The target is NTP pyrophosphohydrolase MazG-like domain-containing protein.

Target sequence: MIRHLIDDVIVWFHERNIAKGNGDGQVKKLLEEVYEFQEAHQNHNDFEAKDGIGDIMVVLIGYCLQRGWTIEECLQQAYDEIKTREGHVNDEGIFVKECKDGQCKI

Starting binder sequence: GLPGLLAFARSIARGARDPELRRRVQRIARIIAELDGARDPDAVFDRVAYHINRALNYAKENGLDRDFDALDQLQIQSIRLRRPVSDAIEAAQ

A model of the two together, with the target as the first chain:
């Protein structure tokens, strides 16, 4: 099901000739969408927060397309990095990786 | 269907004047051909998308506008054919 939605977004970008972009517009749009999402979260607005998550995903898919990447290869790269990462969940519910000798890389 | 998608990819390769683009599209065509009898057609379509996206970017960066437009249409067609082609292949197994 998620594959179908990703594909529909890709077609949407092609049909509107936006796939030709170089990524700059998508980065600018991403910052705007993240801000809007943060406001929705802070205001406890579930509808707008879900919309914000979706809007961010659309921007990320479009950026990858404009760079000649697939969103899944980007996610795979990130997952390959984290799949063996050890750590714990802190009091805020955030996974915090173990730092060895003060060397923490993100 | 699948024969039409493969013919389209081959046509783009034959029309490409840029040798690197031609090689990239020839690879796409070979991957599309793997769909015939594929155990996992979804994985093959994932590989098709991977290589089309890279060919699109190459064409864009090298000013190959006609090739870019053709690859744009190839990707749309690949996406639209993914479900029916995969279903037919899986039903035949």
């Amino acid at each position: 099901m998620i594959r179908h939605l990703i594909d529909d977004v890709i077609v949407w970008f092609h049909e509107r000739n936006i796939a030709k972009g170089n990524g700059d517009g998508q980065v600018k749009k991403l910052l705007e969408e993240v801000y809007e999402f943060q406001e929705a979260h802070q205001n406890h607005n579930d509808f707008e927060a879900k919309d914000g998550i979706g809007d961010i995903m659309v921007v990320l898919i479009g950026y990858c397309l404009q760079r000649g990447w697939t969103i899944e290869e980007c996610l795979q790269q990130a997952y390959d990095e984290i799949k063996t990462r050890e750590g714990h969940v802190n009091d805020e519910g955030i996974f915090v990786k173990e730092c060895k000798d003060g060397q923490c890389k993100i | 269907g699948l024969p039409g998608l493969l013919a389209f990819a081959r046509s783009i390769a034959r029309g490409a004047r840029d040798p690197e683009l031609r090689r990239r599209v020839q690879r796409i065509a070979r991957i599309i051909a793997e769909l015939d009898g594929a155990r996992d057609p979804d994985a093959v379509f994932d590989r098709v998308a991977y290589h089309i996206n890279r060919a699109l970017n190459y064409a864009k960066e090298n000013g190959l506008d006609r090739d870019f437009d053709a690859l744009d249409q190839l990707q749309i067609q690949s996406i639209r054919l993914r479900r029916p082609v995969s279903d037919a292949i899986e039903a035949a197994q």

None of these binders has been made or tested, so every structure and every effect on binding is a prediction.

Trial 1. D69, on the binder's fourth helix, forms a salt bridge with K20 in a target loop. Is it true that D69->T would leave predicted binding unaffected?

Result: No, binding is predicted to drop. The model cannot place this variant on the target with confidence, so its contacts are unknown. Threonine is uncharged, which suggests that the target's lysine favors an acidic neighbor. The starting binder remains the working design.

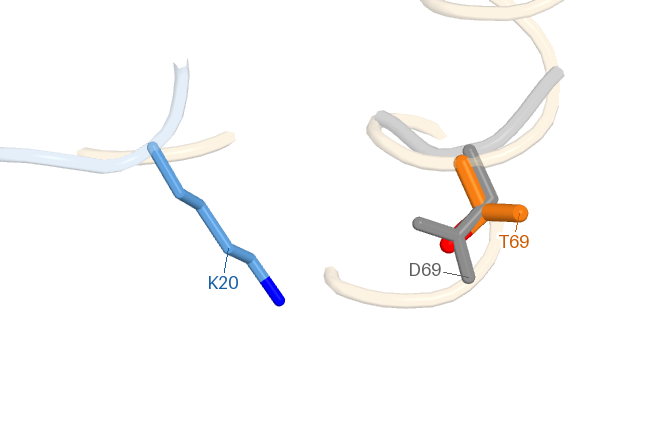
D69->T beside the target's K20, with the old side chain in gray, the new one in orange and target residues in blue. In every panel, a dashed line is a polar contact in that particular model; the description keeps to bonds found in a majority of the models.

Trial 2. Farther along the fourth helix, the binder's R80 makes a salt bridge with the target's E15. Which direction does the predicted affinity move with R80->A?

Result: Downward, and no reliable bound arrangement emerges. Alanine has neither the reach nor the charge to pair with a glutamate, the probable cause of the loss. R80 stays.

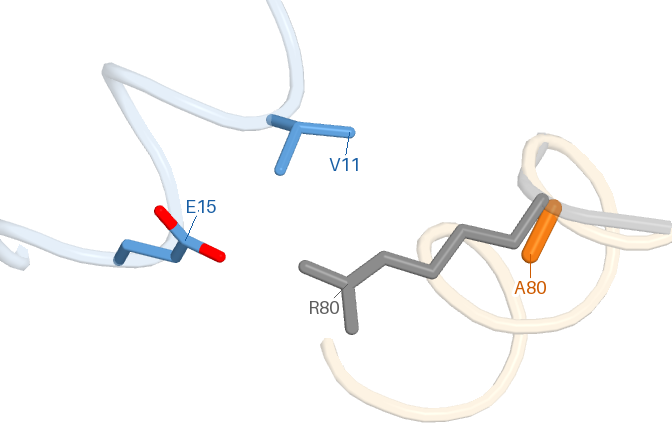
R80->A with the target's V11 and E15.

Trial 3. The binder's F68, also on the fourth helix, rests against the target's loop residues A19 and K20. What's the likely effect of F68->M?

Result: A predicted loss in binding, with the modelled complex too uncertain to read. Methionine is hydrophobic but flexible, and may support this loop less well than a flat, rigid ring. F68 is retained.

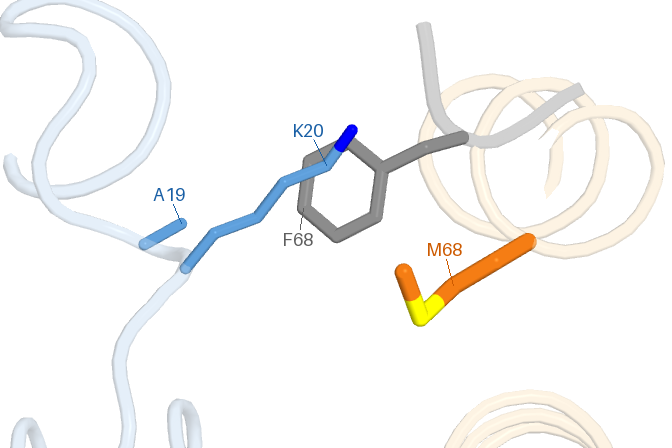
F68->M next to the target's A19 and K20.

Trial 4. The binder's D69 still pairs with the target's K20. Is it true that D69->E would leave predicted binding unaffected?

Result: Yes, essentially unaffected. The longer glutamate only grazes K20. Taken with the threonine result, this suggests that a negative charge nearby matters more than an exact salt bridge. The working design keeps D69.

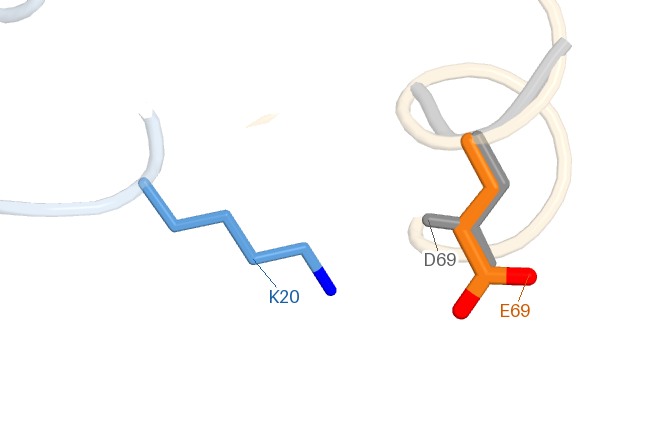
D69->E near the target's K20.

Trial 5. N53, on the binder's third helix, lies against the target's loop residues G68 and W69 and hydrogen-bonds to the backbone of W69. Which direction does the predicted affinity move with N53->F?

Result: Downward. The binder's position on the target becomes uncertain. A phenyl ring may be too bulky for a site so close to the target's backbone, and the swap is set aside.

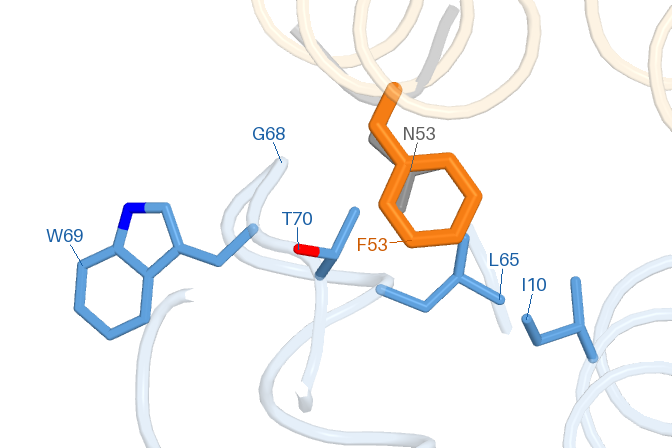
N53->F among the target's I10, L65, G68, W69 and T70.

Trial 6. On the fourth helix, the binder's D72 both touches and hydrogen-bonds to H14, which sits in a target helix. What's the likely effect of D72->L?

Result: A predicted loss in binding, with no trustworthy picture of the complex. Leucine is larger and its side chain cannot hydrogen-bond, so it may crowd the histidine while depriving it of a polar partner. The working design is unchanged.

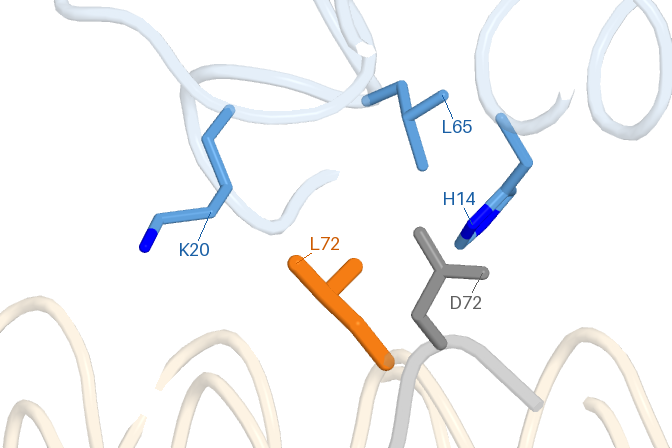
D72->L with the target's H14, K20 and L65.

Trial 7. The binder's N53 still contacts the target's G68 and W69, with a hydrogen bond to the W69 backbone. Is it true that N53->V would leave predicted binding unaffected?

Result: No, binding is predicted to rise. Valine keeps the packing on both residues without the hydrogen bond. Elsewhere, the binder's Q75 gains packing on the target's H14 and its I76 on the target's V11, while its R54 loses a hydrogen bond to the target's G68 backbone. Since phenylalanine fares worse here, a compact hydrophobic group seems to be what fits. V53 enters the working design.

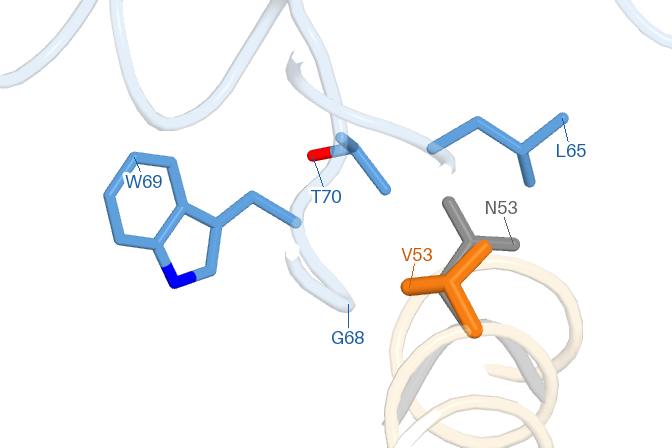
N53->V among the target's L65, G68, W69 and T70.

Trial 8. The binder's Q75, on the fourth helix, now lies against the target's I10 and H14 and hydrogen-bonds to H14. Which direction does the predicted affinity move with Q75->H?

Result: Upward. The new histidine keeps the hydrogen bond and packing with H14 but loses touch with I10, so added contacts do not explain the gain. Perhaps a rigid ring holds its polar group in place more easily than a flexible glutamine. H75 joins V53 in the working design.

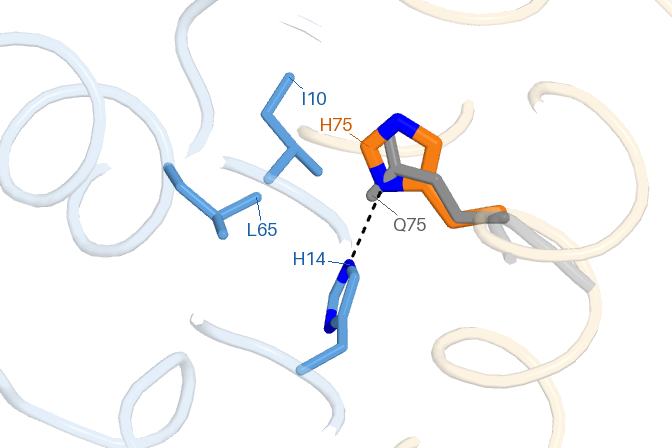
Q75->H with the target's I10, H14 and L65.

Trial 9. One helical turn on, the binder's I79 nestles against D7, I10 and V11 of a target helix. What's the likely effect of I79->H?

Result: A large predicted loss in binding, and the model settles on no dependable complex. The target's I10 and V11 form a hydrophobic patch, which a polar, flat histidine probably covers poorly. I79 stays.

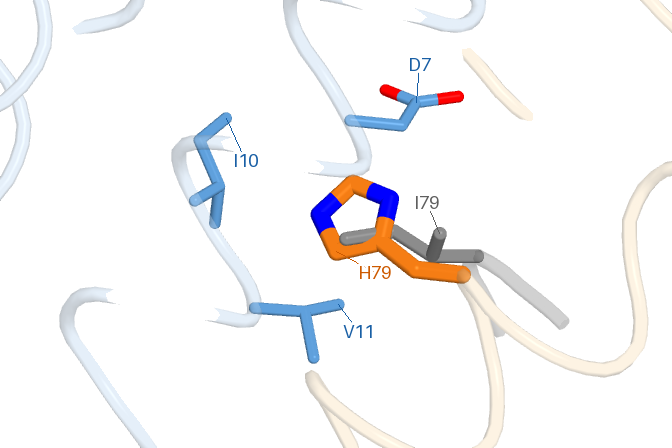
I79->H facing the target's D7, I10 and V11.

Trial 10. Y50, on the binder's third helix, leans on the target's E73. Is it true that Y50->V would leave predicted binding unaffected?

Result: Yes, essentially unaffected. Valine leaves E73 and just brushes the target's T70, while the binder's D46 no longer sits close to the like-charged E72 of the target. Either the tyrosine contributes little, or relief of that repulsion offsets its loss. The working design keeps Y50.

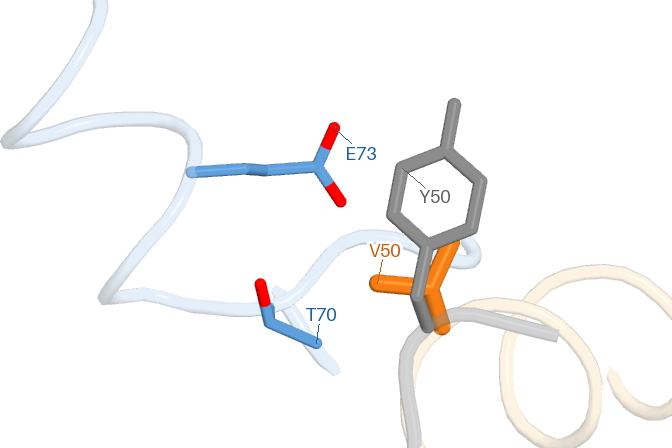
Y50->V near the target's T70 and E73.

Trial 11. The binder's N57, on the third helix, sits against the target's R67 and G68. Which direction does the predicted affinity move with N57->L?

Result: Nowhere to speak of. Leucine touches the same residues, so occupying the space may count for more here than polarity does. The swap is not carried forward.

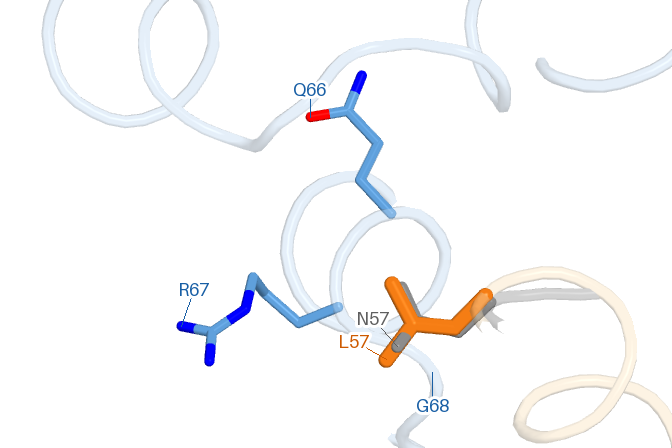
N57->L beside the target's Q66, R67 and G68.

Trial 12. R54, on the binder's third helix, forms a salt bridge with E73 in a target helix. What's the likely effect of R54->Y?

Result: Binding is expected to weaken. Tyrosine lies against the target's G68, W69 and E73 and hydrogen-bonds to E73, while the binder's Y50 loses its contact with that glutamate. The broader packing apparently cannot make up for the missing charge pair and the lost Y50 contact. R54 stays.

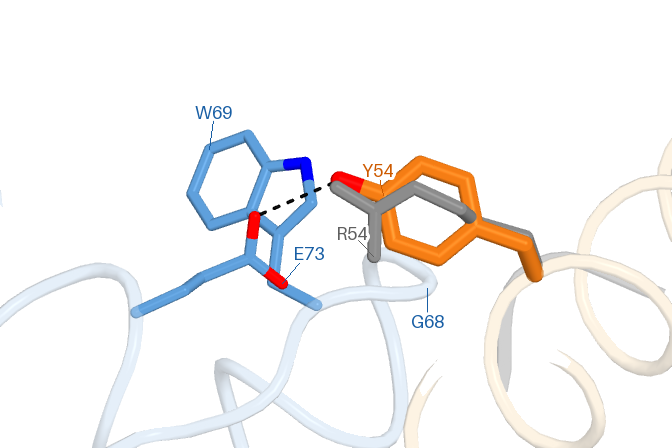
R54->Y with the target's G68, W69 and E73.

Trial 13. In the working design, I76 on the binder's fourth helix rests on the target's H14. Is it true that I76->F would leave predicted binding unaffected?

Result: No, binding is predicted to drop sharply. The ring contacts the target's V11 instead. Farther along the helix, the binder's R83 loses its hydrogen bond to the target's H4 backbone and its salt bridge with the target's D8, and the binder's D87 loses its hydrogen bond to H4. The extra bulk may lever this end of the helix away. I76 is retained.

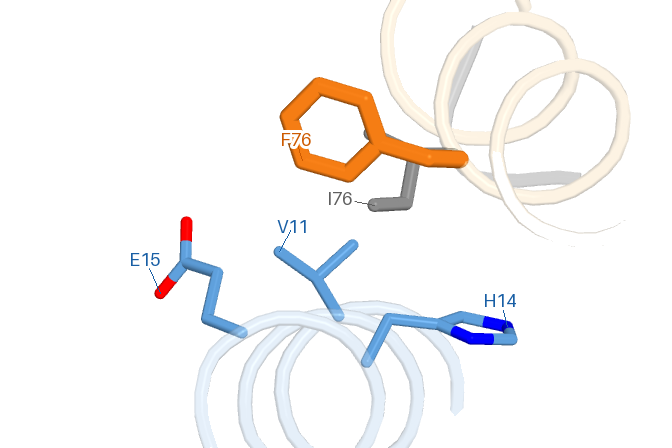
I76->F facing the target's V11, H14 and E15.

Trial 14. The binder's R54 still holds its salt bridge with the target's E73. Which direction does the predicted affinity move with R54->I?

Result: Steeply downward. Isoleucine makes only glancing contact with the target's G68 and offers E73 nothing. The order of arginine, then tyrosine, then isoleucine suggests that this position needs to reach the glutamate with a polar group, preferably a positive one. R54 stays again.

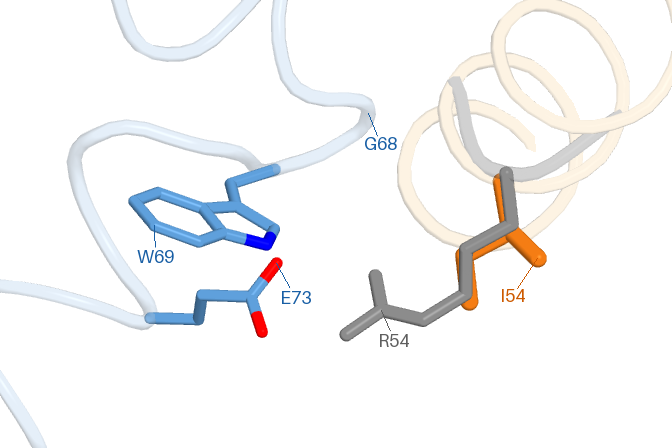
R54->I with the target's G68, W69 and E73.

Trial 15. R83, on the binder's fourth helix, lies against the target's H4, hydrogen-bonds to its side chain and backbone, and forms a salt bridge with the target's D8. What's the likely effect of R83->L?

Result: A predicted loss in binding. Leucine preserves the packing on H4 but none of the polar interactions, so the arginine's charged tip appears to be the valuable part. The working design keeps R83.

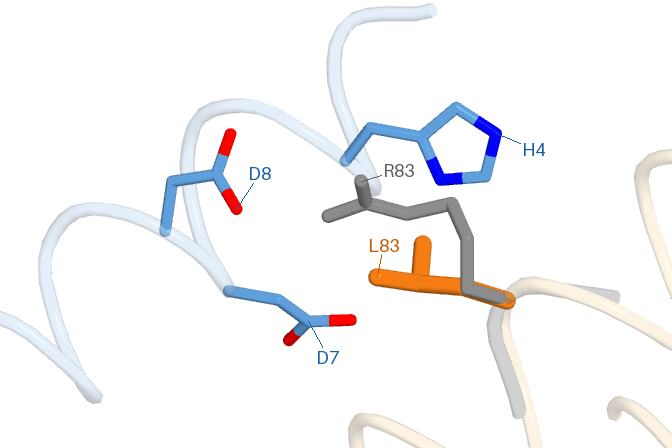
R83->L beside the target's H4, D7 and D8.

Trial 16. K60, on the binder's third helix, hydrogen-bonds to the target's backbone at A19, G21 and Q66 and lies alongside the target's K20. Is it true that K60->L would leave predicted binding unaffected?

Result: Yes, essentially unaffected. Leucine gives up those hydrogen bonds and rests on K20 and G21, while the binder's N57 picks up a hydrogen bond to the Q66 backbone. The lysine's bonds may be worth little more than the bonds to water they replace. K60 remains in the working design.

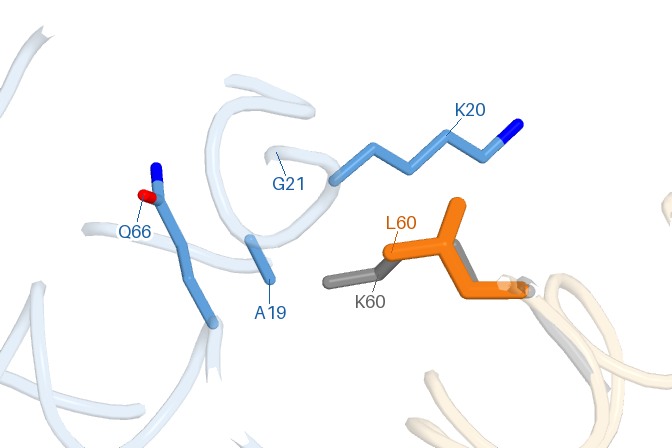
K60->L among the target's A19, K20, G21 and Q66.

Trial 17. The binder's K60 therefore still touches the target's K20 and bonds to the backbone of A19, G21 and Q66. Which direction does the predicted affinity move with K60->P?

Result: Nowhere; it stays about level, although proline often disturbs helices. Proline still touches K20, whose salt bridge passes from the binder's D69 to its D65. The binder's N57 bonds to the target's Q66 backbone, and its L56 meets the target's H14. These adjustments may compensate for the lysine, but the swap is not adopted.

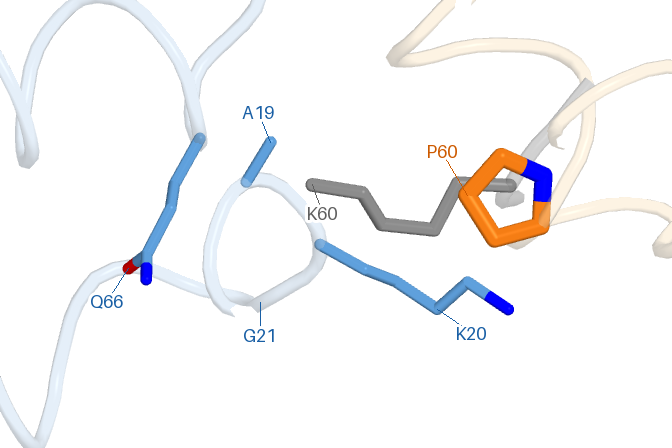
K60->P among the target's A19, K20, G21 and Q66.

Trial 18. The binder's D72 still packs against the target's H14 and hydrogen-bonds to it. What's the likely effect of D72->S?

Result: A predicted gain in binding. Serine keeps both interactions, and the binder's L56 now also reaches H14. Given the loss with leucine, the site seems to favor a small hydrogen-bonding group that lets neighbors close around the histidine, with no need for a charge. S72 joins V53 and H75 in the working design.

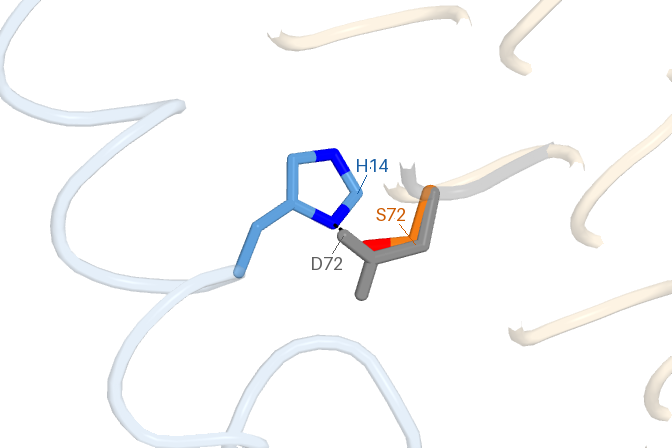
D72->S beside the target's H14.

Trial 19. In this working design, the binder's K60 keeps its contact with the target's K20 and its hydrogen bonds to the backbone of A19, G21 and Q66. Is it true that K60->R would leave predicted binding unaffected?

Result: Yes, essentially unaffected. Arginine lies against the target's K20 and N22 without those hydrogen bonds. As with leucine and proline, they appear dispensable. K60 stays.

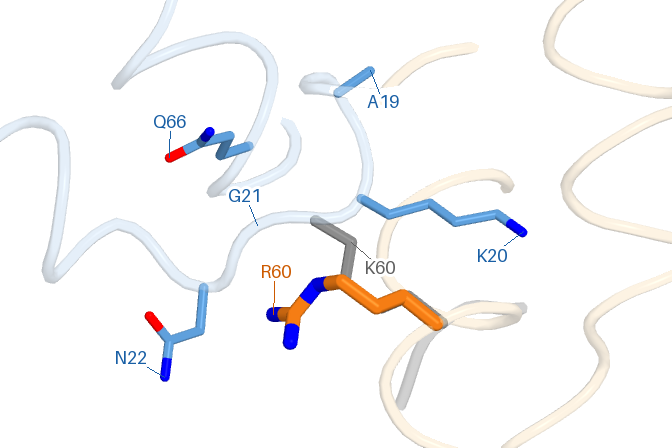
K60->R among the target's A19, K20, G21, N22 and Q66.

The best design overall carries N53->V + Q75->H + D72->S. It is predicted to bind far better than the starting binder, and its interface is modelled with confidence.

Final binder sequence: GLPGLLAFARSIARGARDPELRRRVQRIARIIAELDGARDPDAVFDRVAYHIVRALNYAKENGLDRDFDALSQLHIQSIRLRRPVSDAIEAAQ

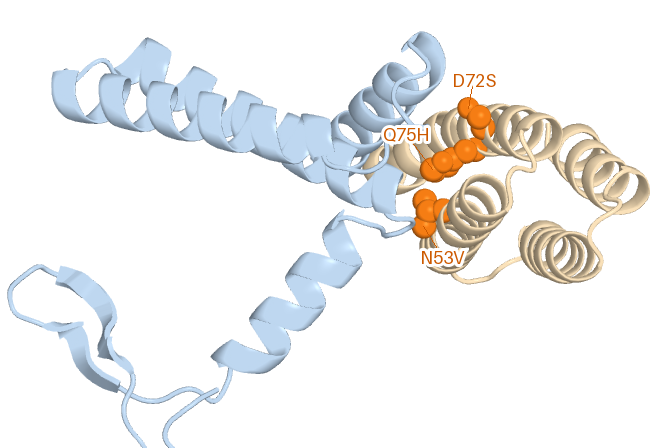
The whole final complex, with the target in pale blue, the binder in pale orange and the side chains that differ from the start as orange spheres.

The predictions favor a binder whose fourth helix fits closely along the target helix running from H4 to E15. Around the target's H14, they prefer a small hydrogen-bonding serine at binder position 72 and a histidine at 75. Isoleucines at 76 and 79 cover the target's I10, V11 and H14, and replacing them with a bulky or a polar ring, respectively, brings large predicted losses. On the third helix, a compact hydrophobic residue at 53 suits the target's G68 and W69, while the fourth helix's phenylalanine at 68 suits the target's A19 and K20.

The predictions also favor complementary charges around this packing: binder arginines at 54, 80 and 83 for the target's E73, E15 and D8, and an acidic residue at 69 near the target's K20. Binder positions 50, 57 and 60 tolerate the swaps tried but gain nothing from them. The changes to avoid, by these predictions, are neutralizing those charged positions, putting a large ring at 53 or 76, making 79 polar, trading the ring at 68 for methionine, and placing a bulky hydrophobic side chain at 72.